# Side-chain requirements of a minibinder for a Wolbachia leucine-rich repeat protein

The target, a leucine-rich repeat domain-containing protein from Wolbachia: MRCQLKYLHSILTEGKVDFSEYVHNQALTISDINTKINVKELANFLQSKKDIKELNLINVEVDSKDIKELGKLTHLTSLTLRNNKLGFEGAGYIGQGNLPNLTLLEISNNHIGDIGFAFLIGSKRLPNLTLLNVENNNIVGVWRHHYGGDIALKNLT

The starting 65-residue binder: MPVDVTGEGDKVYLQYGEDNYGEIHRSHIRQVLAEIERNLADPSVSDEGRELLLELREKFRALLQ

Backbone model:
Amino acid sequence: MRCQLKYLHSILTEGKVDFSEYVHNQALTISDINTKINVKELANFLQSKKDIKELNLINVEVDSKDIKELGKLTHLTSLTLRNNKLGFEGAGYIGQGNLPNLTLLEISNNHIGDIGFAFLIGSKRLPNLTLLNVENNNIVGVWRHHYGGDIALKNLT
Amino acid sequence: MPVDVTGEGDKVYLQYGEDNYGEIHRSHIRQVLAEIERNLADPSVSDEGRELLLELREKFRALLQ
């Protein structure tokens, strides 16, 4: 009898996933599994592996609650959350997080909107950010950042 | 998180806590209000997010008066 895909999926998402198998060249990448991963357990893993400084979660249903767990990963230099479900709340939590070493943030296609973008671009807590990609987030207003250095913006609604 | 929306001339300033501060042109107020209404209709928004949206709606509406 073949193992049920739902049971295997549950094991992968319930904190029994070996996250080390997703690591390549100091980056952890999980993409296109169309299912909810246990982001709290992922954050715990990354806290124990601080040489992994790049996190890429692409099309894996990351939401605003998950961002609170990721905002504690102070060692990250690159964060990609493309094609997820952050919303305006997720963008706000990133802006309120503790990501002092982040130089690259890519959050395209996350339903952020003008409100979420305002909370993010106005943040003083991303002091090292040099590249911000917020493409395809229904951002239509003109917003200005007030703090931080030069930022390469990819804001093409 | 405390939120404040203030207008000065053609600018609207949005503050979210002590560390988040943004600025838009006044001509975008109605567009932001429409976005707020869309988010209020979204069942995935948390209770905390809903309260924030209601506060933002009140404050942006006040700038139209």

The site comprises a helical surface bearing target Phe88, Glu89, Gln96, Ile115 and Phe119, together with neighbouring loops, including the stretch from Val140 to Tyr147. The binder approaches it with two helices, two strands and their connecting loops. All structures and binding outcomes here come from computation, not measurement. Each step makes one substitution in the template, the best design up to that point.

## The amino terminus and helical face

Met1→Asn greatly weakens predicted affinity for the target. The flexible, nonpolar methionine rests against target Gln96, whereas the shorter, polar asparagine finds no stable partner. The binder shifts, and its Tyr16 moves from target Phe119 to Ile121. The cost may therefore reflect this wider rearrangement as much as the local loss.

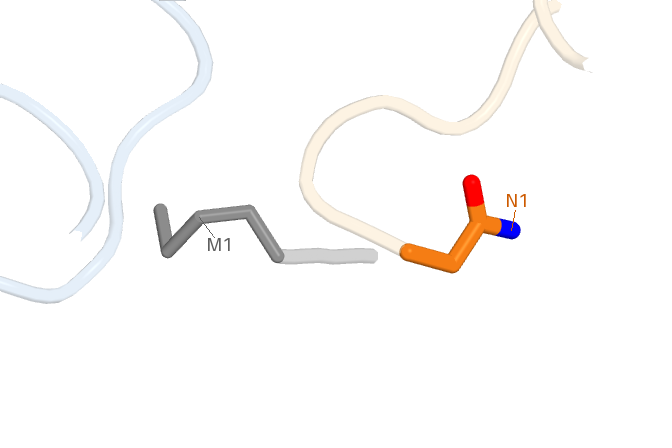
Met1→Asn, with the old binder overlaid on the new pose; close-ups show old side chains in gray, new ones in orange and target residues in blue, though none is near enough here. Dashes in these pictures mark polar contacts in a single prediction; the text follows the consensus of the predictions, so the two can differ.

For Leu53→Gln, the model expects binding to hold roughly steady. Both side chains pack against target Phe88 from the second helix, so the methylene groups of glutamine may be an adequate stand-in for leucine. The template keeps Leu53.

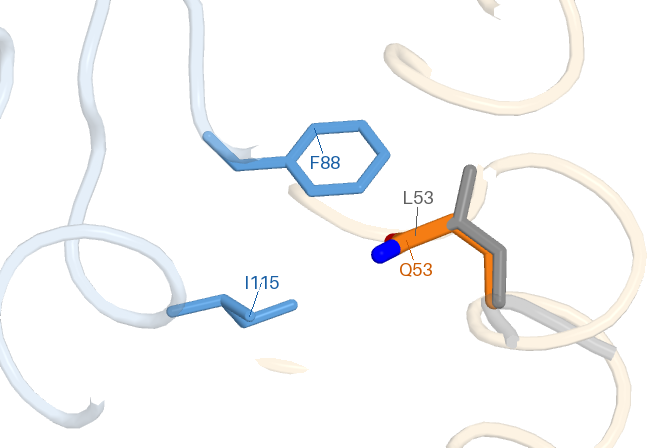
Leu53→Gln beside target Phe88 and Ile115.

Gln31→Thr is predicted to place the design above the template. In the first helix, glutamine lies against target Val140, while the shorter threonine only grazes Val142. The gains appear elsewhere: binder Ile24 and His28 reach target Val142, and binder Glu23 pairs its backbone with target Arg144, although binder Ile36 leaves target Ile115. A smaller side chain plausibly lets the target loop settle closer. This design becomes the template.

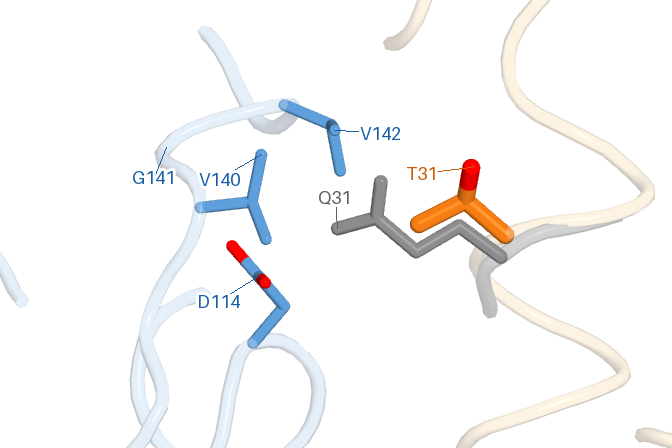
Gln31→Thr with target Asp114, Val140, Gly141 and Val142.

## The interhelical loop and third strand

Binding after Ser46→Arg is expected to be about the same. Serine hydrogen-bonds to target Glu89 through both backbone and side chain. Arginine retains the backbone bond and adds a salt bridge to target Asp63 and a hydrogen bond to target Ser64. These new interactions may merely offset the lost hydroxyl bond, and Ser46 stays.

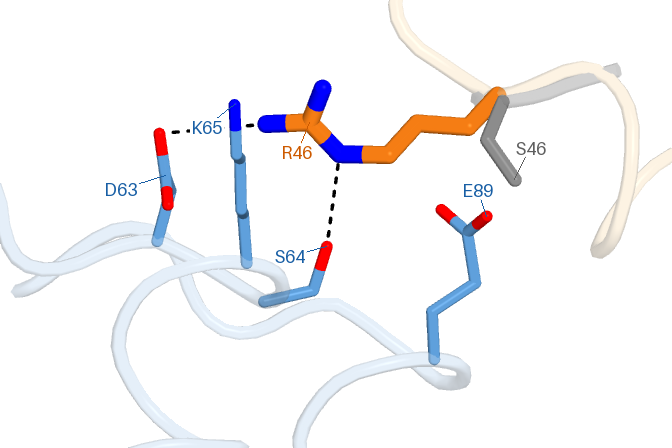
Ser46→Arg with target Asp63, Ser64, Lys65 and Glu89.

Glu23→Pro leaves predicted affinity essentially as it is. Proline, which has no amide hydrogen, loses the backbone pairing between the third strand and target Arg144. Binder Tyr21 meanwhile gains packing on target Ala118, Phe119 and Gly122, which may compensate. The substitution is not adopted.

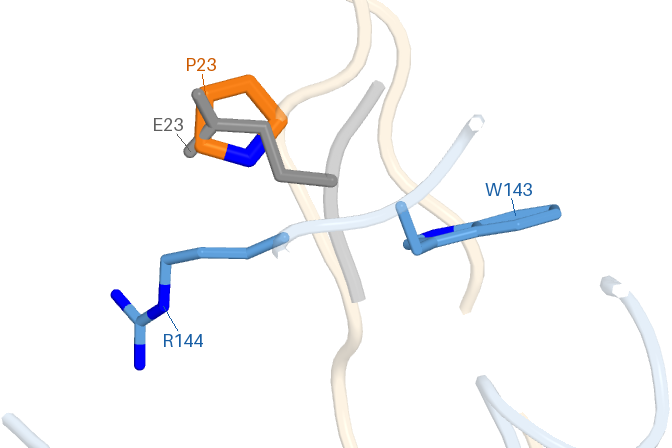
Glu23→Pro near target Trp143 and Arg144.

With Ile24→Ala, the model expects binding to rise. Alanine touches target Val142 and Trp143 just as isoleucine does, so the contacts do not explain the gain. A methyl group may simply fit more comfortably beside the bulky indole. Ala24 joins Thr31 in the template.

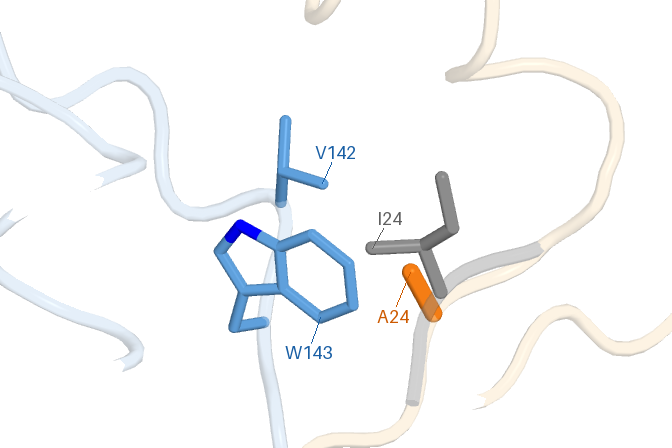
Ile24→Ala against target Val142 and Trp143.

## The first helix and the loop after the second strand

His28→Ala puts predicted binding far below that of the template. Alanine still touches target Val142, as histidine does, but the binder adopts a different pose. The imidazole may provide a shape or polarity that helps locate the first helix against this loop.

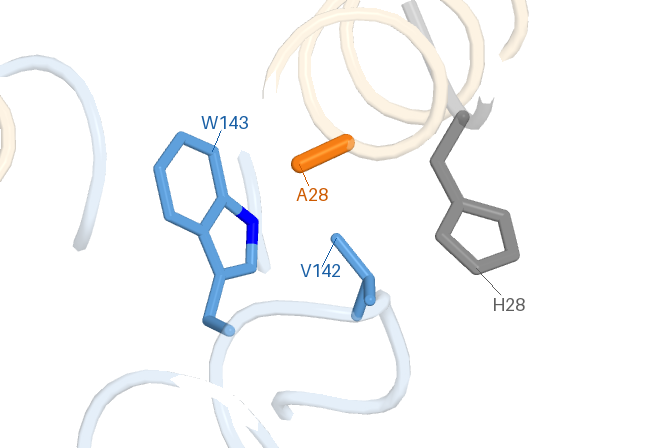
His28→Ala near target Val142 and Trp143, with the old binder overlaid on the new pose.

Modelled binding after Glu35→Gln is weaker. From the first helix, glutamate packs along target Gly113 to Ile115 and accepts hydrogen bonds from the backbone of Asp114 and Ile115. Glutamine bonds to target Asp114 and Asn138 but loses Ile115. Backbone amides at the start of a helix, as here, favor a carboxylate, and this benefit apparently outweighs repulsion from target Asp114. Glu35 is retained.

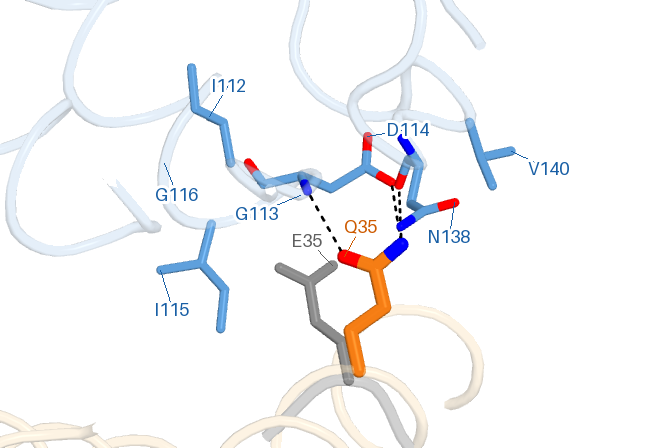
Glu35→Gln with target Ile112 to Gly116, Asn138 and Val140.

His28→Phe sharply reduces predicted affinity. Where histidine rests on target Val142, phenylalanine also reaches Phe117, Ala118, Ile121 and Gly141, but does so in a different pose. Broader hydrophobic contact is thus no guarantee of improvement. Since alanine also fares badly, the position seems to need the particular size or polarity of histidine.

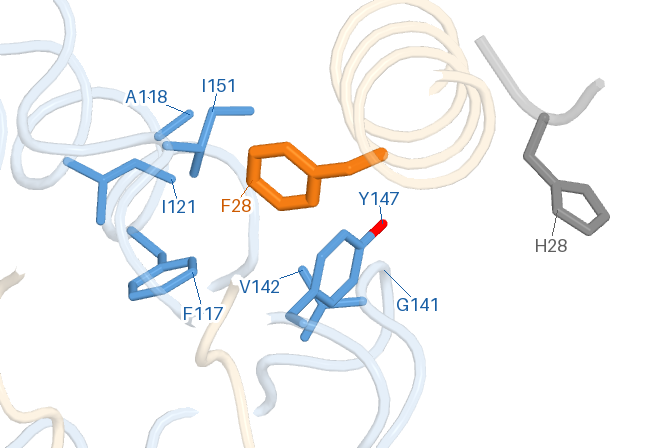
His28→Phe, with the old binder overlaid on the new pose, among target residues including Phe117, Ala118, Ile121 and Val142.

For Tyr21→Leu, the model expects binding to fall steeply. This loop tyrosine packs against target His145 and Tyr147 while its backbone bonds to target Gly122. Leucine holds no lasting contact, and the binder docks differently. A flat aromatic ring probably suits these target rings better than a branched aliphatic group.

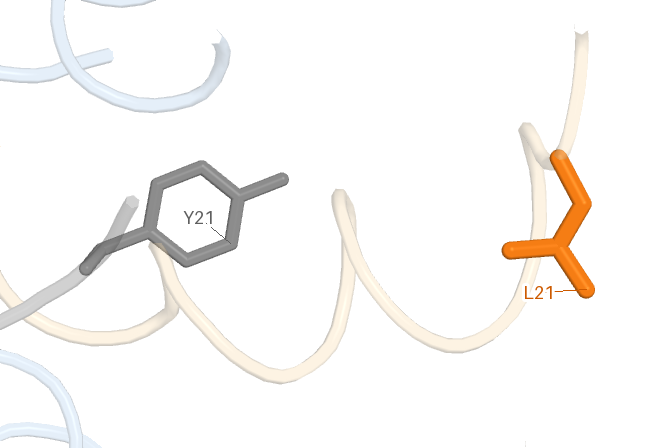
Tyr21→Leu, with the old binder overlaid on the new pose and no target residue close enough to draw.

Asn39→Trp is predicted to rank well beneath the template. Both residues contact target Phe88 from the first helix, but the tryptophan variant takes up another pose. Although pairing aromatic rings is often favorable, the indole may be too large for the original arrangement. The template is unchanged.

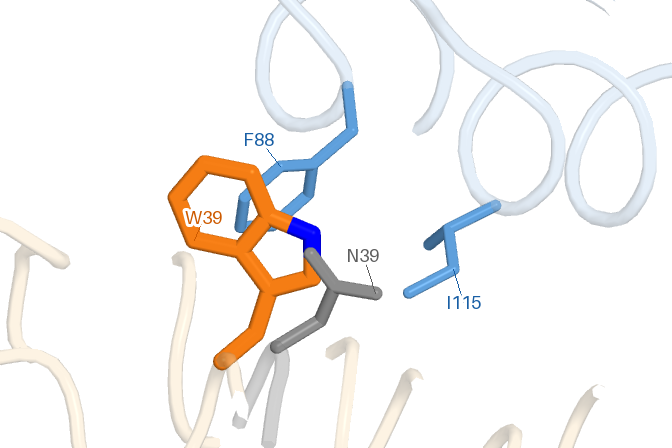
Asn39→Trp near target Phe88 and Ile115, with the old binder overlaid on the new pose.

## The third strand and flanking loops

Binding after Gly22→Val is computed to be stronger. Glycine only brushes target Trp143 and His145, whereas valine packs against Ile121 and Trp143. Its branched side chain suits a strand and probably fills a hydrophobic gap. The preceding binder loop also rearranges: Asp19 gives up its backbone bond to target Lys124 and bonds to target Gln96, while Glu18 engages Lys124. Val22 is carried forward with Ala24 and Thr31.

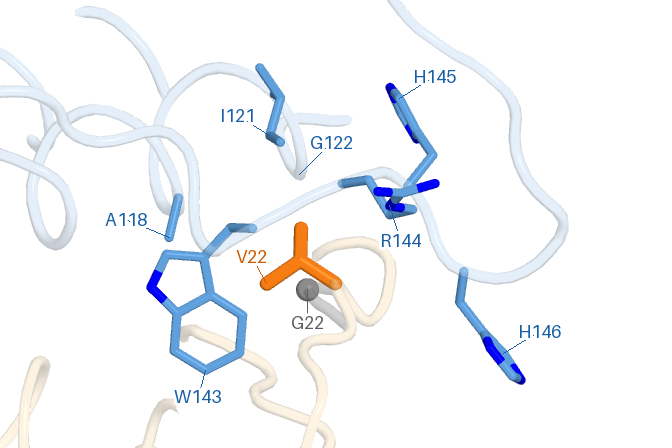
Gly22→Val with target Ala118, Ile121, Gly122 and Trp143 to His146.

Ser46→Val lowers predicted affinity. The backbone bond to target Glu89 survives, but valine cannot replace the hydroxyl bond, and binder Glu18 and Asp19 lose their bonds to target Lys124 and Gln96. Unlike arginine, valine offers no polar interactions in exchange, which may account for their different outcomes. Ser46 remains.

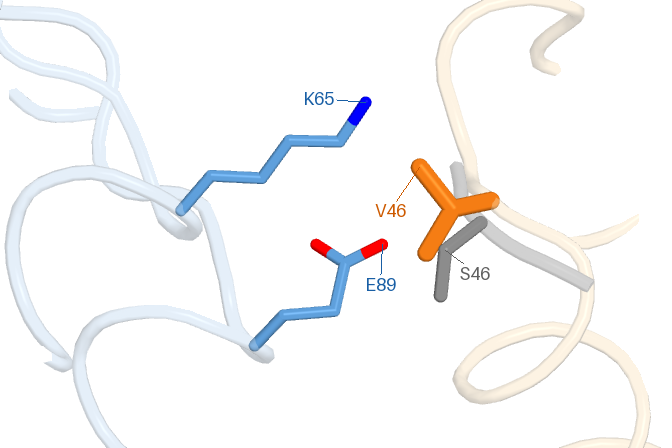
Ser46→Val beside target Lys65 and Glu89.

For Tyr21→Asn, the model anticipates a large drop in binding. In the current template, tyrosine packs on target His146 and pairs with its backbone. Asparagine keeps only the backbone interaction, and the pose shifts, drawing binder Tyr16 away from target Gln96 and Phe119. Together with the leucine result, this suggests that the aromatic ring helps hold the binder in register.

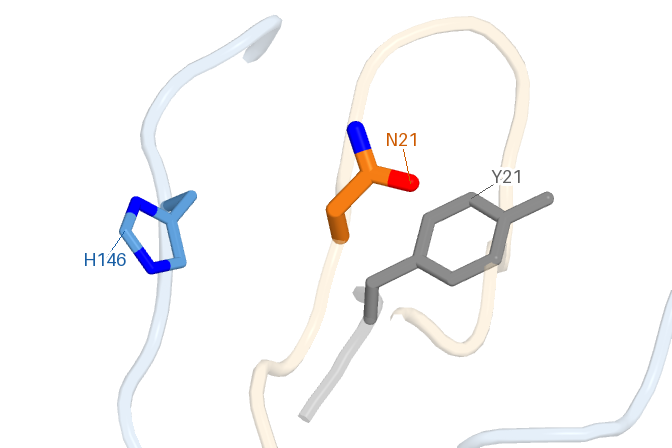
Tyr21→Asn beside target His146, with the old binder overlaid on the new pose.

## Contacts at the target's loops and helix ends

Thr31→Val is predicted to sit about level with the template. Threonine lightly touches target Val140 and Val142, while the similarly shaped valine packs more fully on Val142. Compactness therefore seems to matter more here than the hydroxyl group. Thr31 is kept.

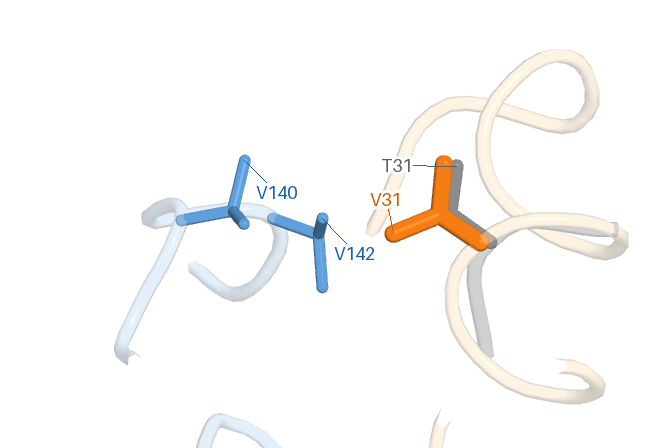
Thr31→Val with target Val140 and Val142.

Expected binding after Asn20→Ile is little changed. Asparagine lies against target Gly122 and Lys124, with a backbone bond to Gly122. Isoleucine spreads across target Gly95, Gln96, Phe119, Gly122 and Ser123, but that bond disappears, as does the one from binder Asp19 to target Gln96. Added packing seems to balance the altered hydrogen bonding, and Asn20 stays.

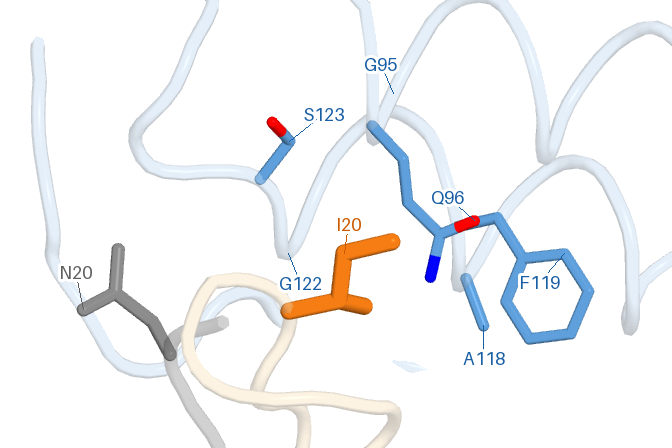
Asn20→Ile with target Gly95, Gln96, Ala118, Phe119, Gly122 and Ser123.

Glu35→Gly weakens predicted affinity. Without a side chain, the position loses both its packing along target Gly113 to Ile115 and its bonds to the target backbone. Glycine may also loosen the binder helix. As with glutamine, removing the charge near target Asp114 brings no net benefit, so the template retains glutamate.

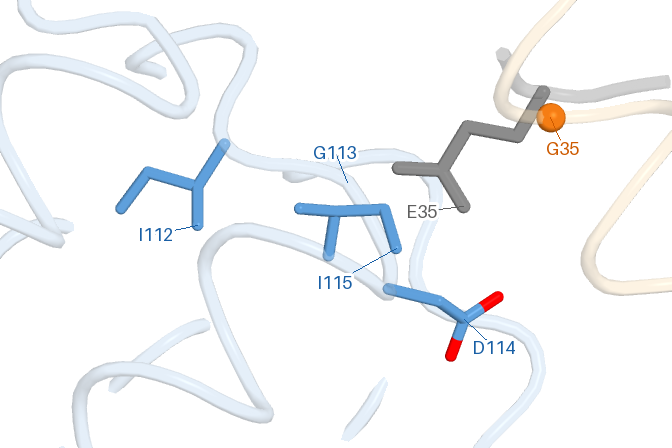
Glu35→Gly beside target Ile112, Gly113, Asp114 and Ile115.

With Asp19→Gly, the model expects binding to fall considerably. Aspartate hydrogen-bonds to target Gln96 and rests on Gly122 and Ser123, whereas glycine maintains none of these contacts. The pose shifts, separating binder Leu14 from target Trp143 and binder Tyr16 from target Gln96 and Phe119. Greater loop flexibility may contribute, and the substitution is rejected.

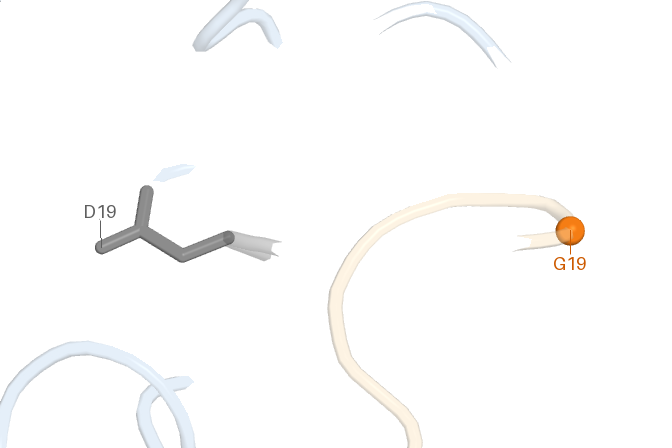
Asp19→Gly, with the old binder overlaid on the new pose and no target residue within drawing range.

## The resulting interface

The best design carries Gly22→Val + Ile24→Ala + Gln31→Thr. It is predicted to bind far better than the starting design, with a confidently modelled interface.

Its sequence is: MPVDVTGEGDKVYLQYGEDNYVEAHRSHIRTVLAEIERNLADPSVSDEGRELLLELREKFRALLQ

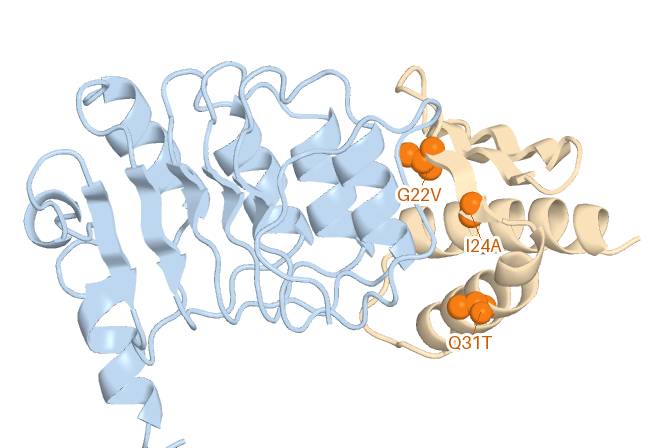
The final complex, with the target in pale blue, the binder in pale orange and side chains that differ from the start as orange spheres.

The predictions favor a close hydrophobic fit around target Trp143, which is met by binder Leu14, Val22, Ala24, Val32 and Phe60. This fit benefits from added bulk at binder position 22 and compact side chains at 24 and 31. The rings of binder Tyr21 and His28 are preferred against target His146 and Val142, respectively. On the helical surface, binder Tyr16 and Leu52 cover target Phe119, while binder Asn39, Val45 and Leu53 meet target Phe88.

The favored polar anchors are binder Glu35 at the backbone of target Asp114 and Ile115, binder Asp19 near target Gln96, and a hydrogen-bonding side chain at binder position 46 near target Glu89. Binder positions 20, 23 and 53 tolerate the replacements tried, without gain. The predictions argue against removing these anchors, replacing Tyr21 or His28, placing tryptophan at position 39, or exchanging Met1 for asparagine, even though Met1 has no steady target contact in the final model. Above all, they favor substitutions that refine the existing fit, since every large predicted loss comes with a shifted or different pose.